# Side-chain replacements in a nanobody against an archaeal TrmB-domain protein

The target was an archaeal transcription regulator TrmB N-terminal domain-containing protein: MRKGGAFCETYGKSIRNTVLEYLLENQALDFAVGDMAREVKISRPKAYEIIGELEKKGFVAKSRIIGKTQLYLLNKTNPRAKLLMKSFKECLRLVAEEHLDNHAHSAVQSSRAGLAYAKSI

The starting nanobody, numbered sequentially like the target, was: QVQLQESGGGLVQAGGSLRLSCAASGFTSRFNLMGWYRQAPGKEREFVAWIDNSGDTDYADSVKGRFTISRDNAKNTVYLQMNSLKPEDTAVYYCARLDYPGFKASVYWGQGTQVTVSS

In silico complex, binder last:
Amino acid sequence: MRKGGAFCETYGKSIRNTVLEYLLENQALDFAVGDMAREVKISRPKAYEIIGELEKKGFVAKSRIIGKTQLYLLNKTNPRAKLLMKSFKECLRLVAEEHLDNHAHSAVQSSRAGLAYAKSI
Amino acid sequence: QVQLQESGGGLVQAGGSLRLSCAASGFTSRFNLMGWYRQAPGKEREFVAWIDNSGDTDYADSVKGRFTISRDNAKNTVYLQMNSLKPEDTAVYYCARLDYPGFKASVYWGQGTQVTVSS
């Protein structure tokens, strides 16, 4: 299982939360379950199990078929999916604000845009 | 190499308008949040506005109705239209970008642009 990001840091690391974080990260595009399994670093059977459960709950929906591969997408019209998307944005905002707290002492005028700041973590 | 370049700051009288721009270059993430923070002398840097890839926005209460954030995805540029400016809007305005995914926080900040509102 891959390392969790801001979502998993907030809500706990689990296979399910790592899959949810993948969906939230890639919400602009549909995905193949096999590609998601590779990215999350879980078995294909486990990935299909979780996607099946999420589909039953309405968090994901089937999109298109390419060749013999069924693609899925986050169901953005589902109210609970909308709540997850909002929460994900708030998790990302917290990460940005933690960077501000870490740099409050040396609110330095960097001569280089962005890069020096990113290296301070 | 990734970069955020702010522009559009300056001196303006109260009630006036300014438009800030933040051009992003070298970024490859499909999902990101971009926005603006500001820091007045002697104060902590504070949130102003965010916008995501789909155009959803969020604003600090102190700027709602006066400021509008927008983005042009083709130009990788985010804009902050600031109307009805007040002396309390005087600050250095910083562009911020949060790239996702990854286990490391990928937060980027611009150098800042000065906005000064005289009464």

All structures and binding effects below were computed, and only experiments could confirm them.

## 1. L33Y, D58S and L98Q

The first mutant changed one residue in each binding loop (CDR) of the starting template, which had no reliable pose to show contacts. Predicted binding was weaker. The mutant also lacked a reliable pose, leaving the loss unexplained.

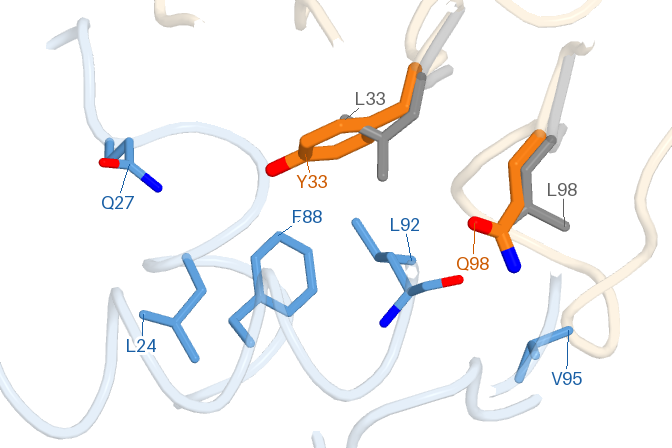
L33Y and L98Q near target Phe88 and Leu92, with the old binder overlaid on the new pose (old side chains gray, new orange, target blue). Each close-up shows one of several predicted models, with close polar atoms joined by dashes; the discussion ignores those that don't recur across predictions.

## 2. M34Q and L98I

Met34 in CDR1 and Leu98 in CDR3 likewise had no assignable contacts. With both replaced, the modelled interaction got stronger, and this mutant became the template. Ile98 rested against target Leu92 and Ala96, while Gln34 made no lasting contact. A good fit on that hydrophobic helix face may have helped, although neither replacement was tested alone.

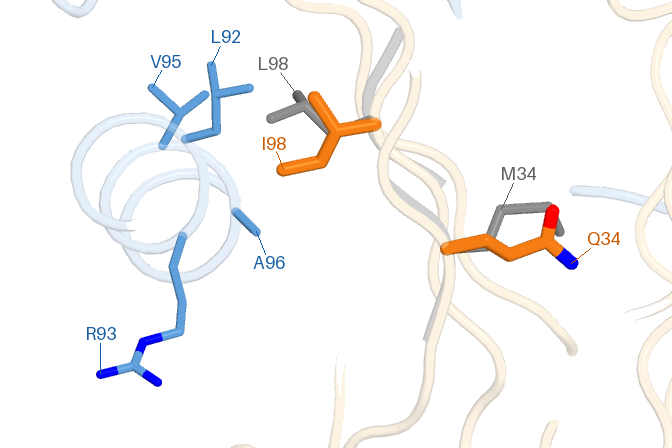
L98I and M34Q with target Leu92, Val95 and Ala96.

## 3. R30N, Y100V and G102R

Binder Arg30 had hydrogen-bonded to target Asn26 and formed a salt bridge with Glu39. Tyr100 had hydrogen-bonded to target Glu21 and the Ala6 backbone, also touching Glu25, Phe88 and Leu92, while the Gly102 backbone bonded to Glu25.

Predicted binding was about the same, so the template stayed. In a shifted pose, Asn30 met target Leu29, Val100 touched Glu25 and Arg102 only grazed it. The contacts did not explain why losing those bonds cost so little.

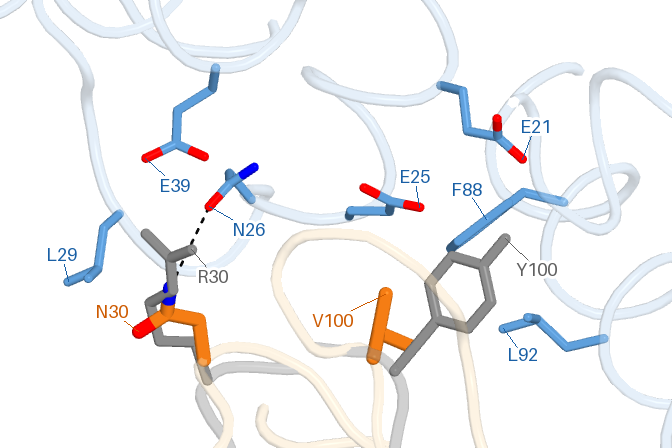
Y100V and R30N with target Glu25, Leu29 and Glu39.

## 4. Y100V

This replacement alone removed the tyrosine that reached target Ala6 and Glu21. The modelled interaction was essentially unchanged, and the template was kept. Valine still touched target Glu25, Phe88 and Leu92, though the pose moved and binder Gly102 lost its backbone bond. Nonpolar contact may have mattered more here than the tyrosine's hydrogen bonds.

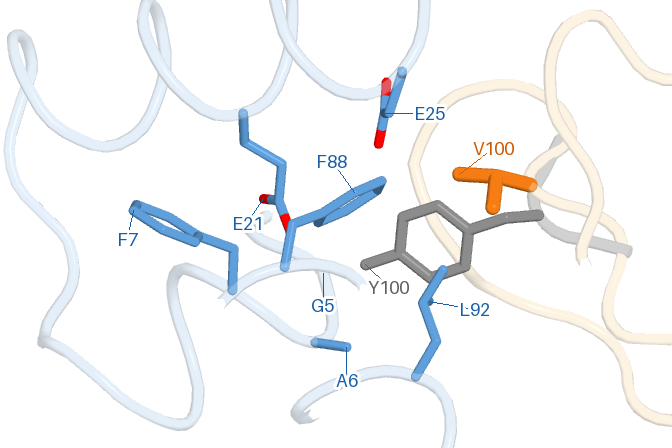
Y100V with target Glu21, Glu25, Phe88 and Leu92.

## 5. D58V and S106A

Neither Asp58 in CDR2 nor Ser106 in CDR3 had touched the target consistently. Replacing them weakened predicted binding and left no dependable pose. Less polar side chains might have disturbed the loops, but the contacts offered no explanation.

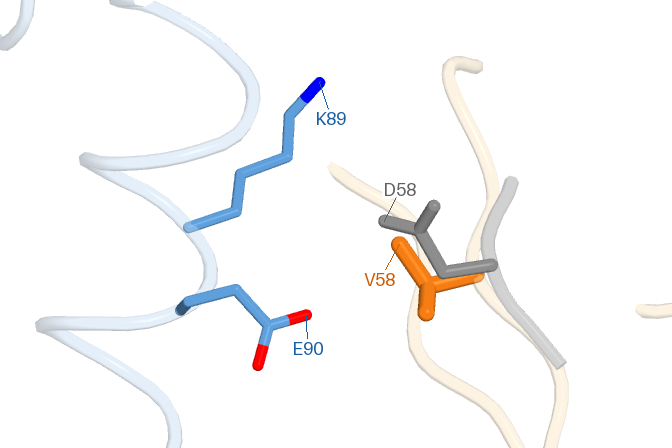
D58V near target Lys89 and Glu90.

## 6. R30N, Y100V and K104I

This mutant again replaced Arg30, the partner of target Asn26 and Glu39, and Tyr100, bonded to target Ala6 and Glu21. Binder Lys104 had no regular partner. Predicted binding hardly moved, and the template remained.

Val100 touched target Glu25 and Leu92, while Asn30 and Ile104 found no lasting contact. In the shifted pose, binder Phe103 gained a backbone bond to Glu25, perhaps offsetting the losses.

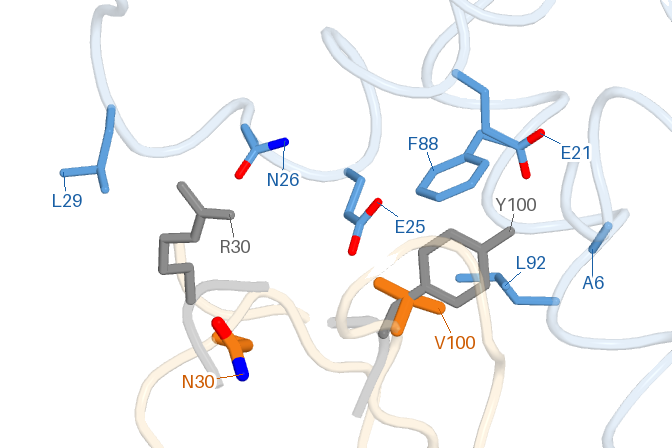
Y100V and R30N with target Glu25, Asn26 and Leu92.

## 7. P101V, G102R and S106T

In CDR3, Pro101 had brushed target Glu25, Gly102 had bonded to it through the backbone, and Ser106 had no stable contact. The modelled interaction got stronger, making this the new template.

The pose shifted so that the backbones of both Arg102 and Phe103 bonded to target Glu25, and binder Arg30 leaned against it too. Arg102 also touched target Arg2 despite their like charges, while Val101 and Thr106 made little or no contact. A loop better arranged around Glu25 was a plausible cause, but no single replacement could be credited.

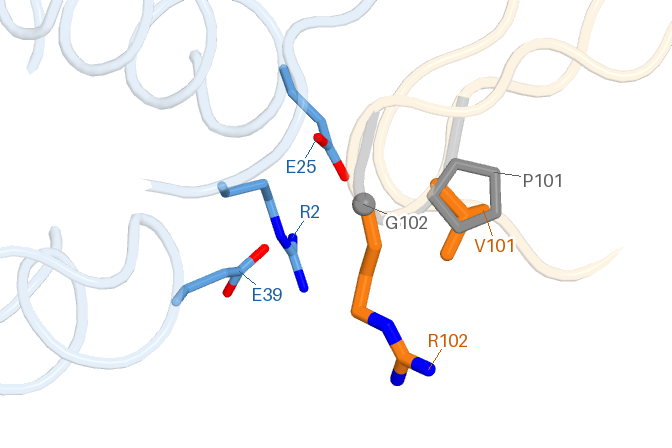
G102R and P101V with target Arg2, Glu25 and Glu39.

## 8. F31V

Phe31 in CDR1 had nestled among target Glu25, Gln27, Phe88, Lys89 and Leu92. Predicted binding was much weaker with valine. Only the Glu25 contact survived, and neighbouring Arg30 lost its salt bridges to target Glu25 and Glu39. Valine was probably too small to span the two target helices as the ring had.

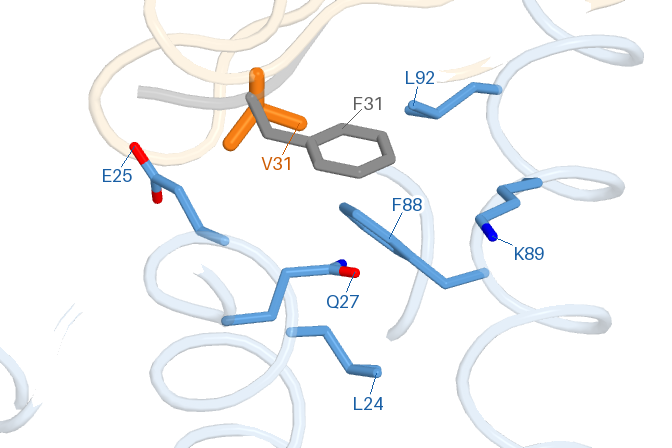
F31V with target Glu25, Gln27, Phe88 and Leu92.

## 9. I98M

Binder Ile98 had sat against target Leu92 and Ala96. Methionine made the modelled interaction much weaker. It kept both contacts and added Val95, while binder Arg30 no longer lay against target Glu25. These changes hardly explained so large a loss, though the site may have preferred a compact, β-branched side chain to a long, flexible one.

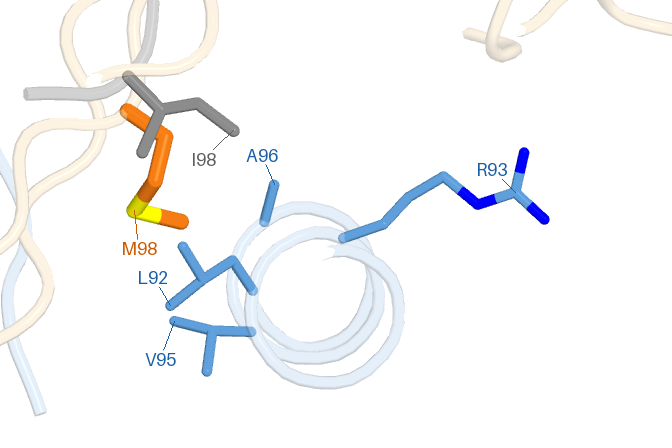
I98M with target Leu92, Val95 and Ala96.

## 10. L33Q, D56Q and Y100L

Binder Leu33 had touched target Lys89 and Leu92, Asp56 had formed a salt bridge with Lys89, and Tyr100 had bonded to Ala6 and Glu21. Predicted binding weakened sharply, and no credible pose remained. Removing both hydrophobic and charged partners of Lys89 could have been responsible, although the effect of Y100L could not be separated.

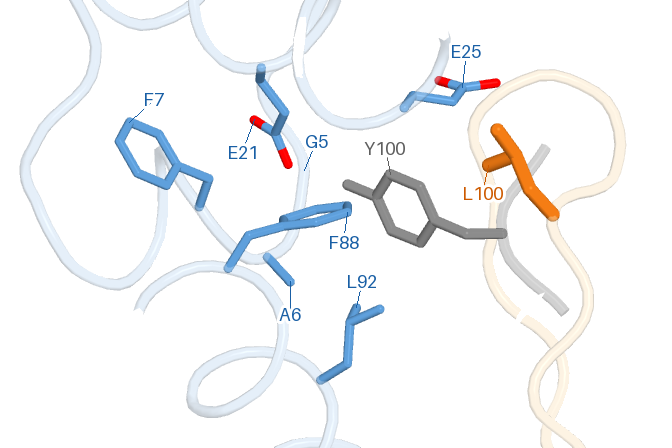
Y100L, overlaid on the earlier pose, with target Glu21, Glu25 and Phe88.

## 11. F103G

Phe103 in CDR3 had covered target Arg2, Gly4, Thr18, Glu21 and Tyr22. Without its ring, the modelled interaction got weaker. Glycine kept the backbone bond to target Glu25 but none of the packing, suggesting that the side chain made its own contribution.

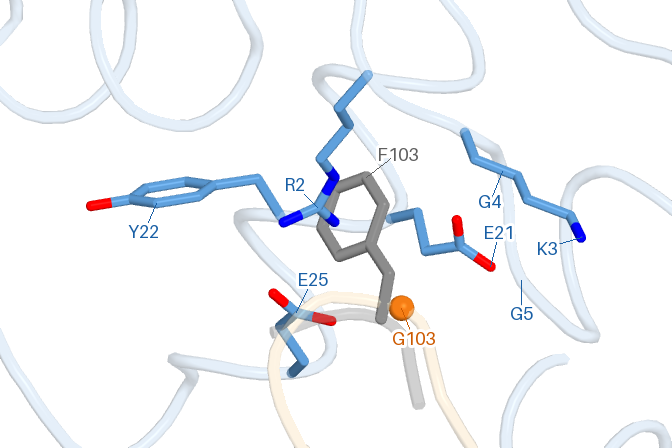
F103G with target Arg2, Gly4, Tyr22 and Glu25.

## 12. F31Y, Y100R and R102Q

Binder Phe31 and Tyr100 had shared target Glu25, Phe88 and Leu92, while Arg102 had contacted Arg2 and Glu25. Predicted binding was far weaker.

Tyr31 kept most of the ring's contacts, but Gln102 disengaged. Arg100 formed a salt bridge with target Glu25, yet left the hydrophobic patch and approached the positive Arg2. That trade may have been costly, though the other replacements could also have contributed.

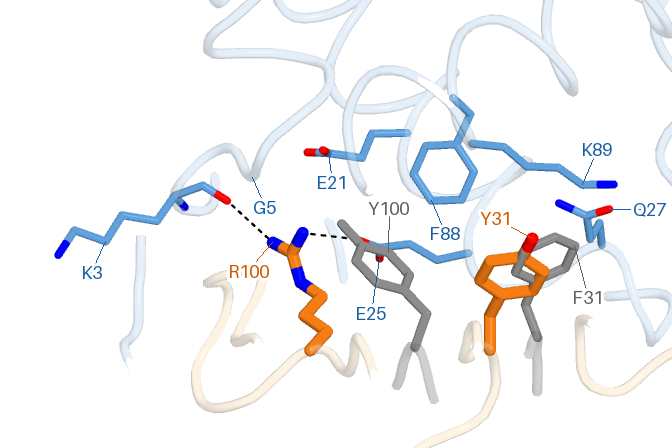
F31Y and Y100R with target Glu25, Gln27 and Phe88.

## 13. D56E, Y100R and R102L

Binder Asp56 had paired with target Lys89, Tyr100 had lain against Phe88 and Leu92, and Arg102 had bonded to Glu25. The modelled interaction weakened greatly, with no trustworthy pose to interpret. Y100R was shared with the previous mutant, which cast suspicion on a charge there without isolating it.

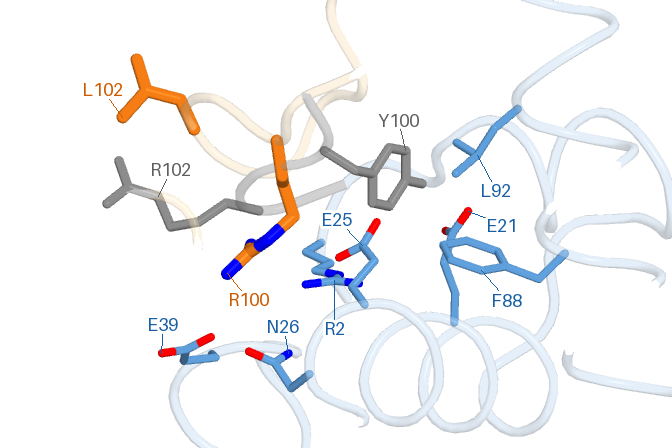
Y100R and R102L with target Arg2, Glu25 and Phe88.

## 14. Y100V

In the template from mutant 7, Tyr100 still bonded to target Ala6 and Glu21 and touched Glu25, Phe88 and Leu92. This time valine gave stronger predicted binding, and the mutant became the template.

Val100 touched only target Glu25 and Leu92, so added contacts could not explain the gain. The same replacement had been neutral in mutant 4, suggesting that the remodelled CDR3 accommodated a small hydrophobic residue better.

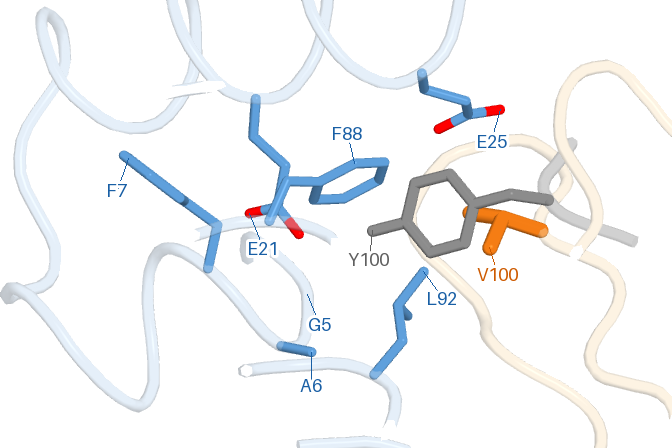
Y100V with target Ala6, Glu21, Glu25 and Leu92.

## 15. L33R, D58N and Y108F

Binder Leu33 had touched target Lys89 and Leu92, Asp58 had sat near the similarly charged Glu90, and Tyr108 had met Ala116. Predicted binding came out much weaker. The nanobody adopted a different pose, with Arg33 paired to target Glu97 and neither Asn58 nor Phe108 engaged. Arginine may have been poorly tolerated beside the positive Lys89, though it was not tested alone.

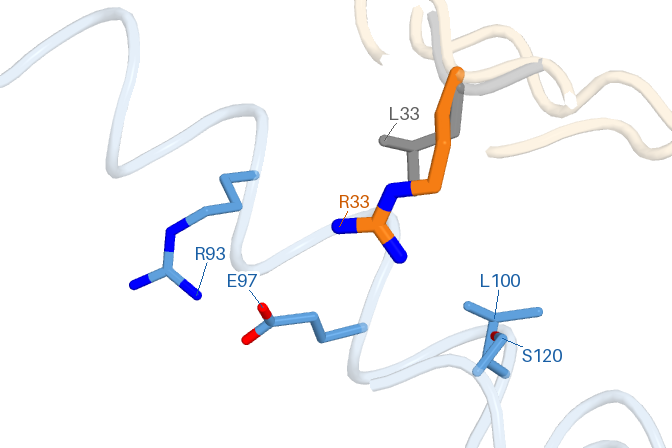
L33R near target Arg93 and Glu97, with the old binder overlaid on the new pose.

## 16. F31Q

Binder Phe31 still linked target Glu25 and Gln27 with Phe88, Lys89 and Leu92. Glutamine weakened the modelled interaction. It touched only Glu25, and binder Arg30 lost its hold on target Glu25 and Asn26, although Ser54 gained a hydrogen bond to target Lys76. As with valine, the missing aromatic surface was the likely cause.

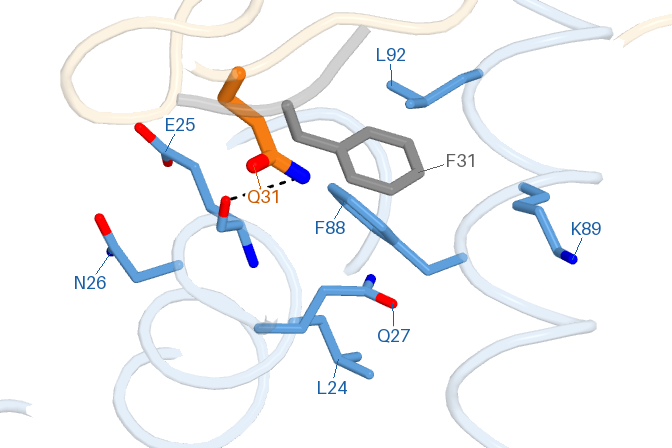
F31Q with target Glu25, Asn26, Phe88 and Leu92.

## What the predictions favored

Mutant 14 was the best design, with far stronger predicted binding than the start and a confidently modelled interface. It carried M34Q, L98I, Y100V, P101V, G102R and S106T: QVQLQESGGGLVQAGGSLRLSCAASGFTSRFNLQGWYRQAPGKEREFVAWIDNSGDTDYADSVKGRFTISRDNAKNTVYLQMNSLKPEDTAVYYCARIDVVRFKATVYWGQGTQVTVSS

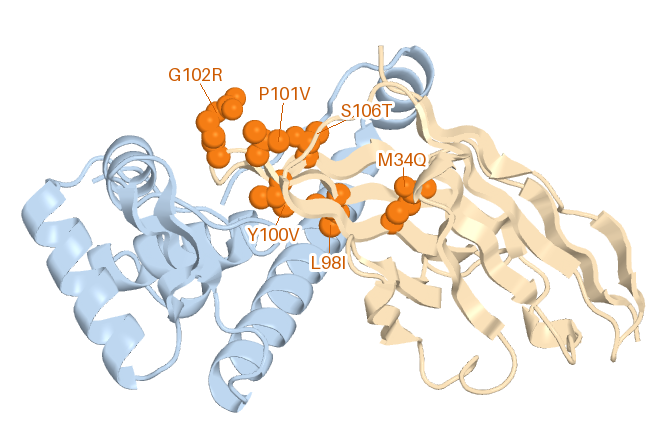
The final complex, with the target pale blue, the binder pale orange and side chains that differ from the start as orange spheres.

The predictions favored aromatic rings at binder positions 31 and 103, the first bridging target Glu25 and the Phe88/Leu92 patch, the second lying near target Tyr22. They also favored compact hydrophobic residues against target Leu92: isoleucine at 98 and, once CDR3 had been remodelled, valine at 100.

Around this core, target Glu25 accepted backbone bonds from binder residues 102 and 103 and a salt bridge from Arg30, which had been replaceable in an earlier template. Binder Leu33, Asp52 and Asp56 surrounded target Lys89, and framework Tyr37, Arg45 and Trp109 covered target Leu100, though none was tested individually.

The predictions disfavored removing either ring or putting methionine at 98. Less certainly, because those replacements came in combinations, they also disfavored glutamine or arginine at 33 and arginine at 100.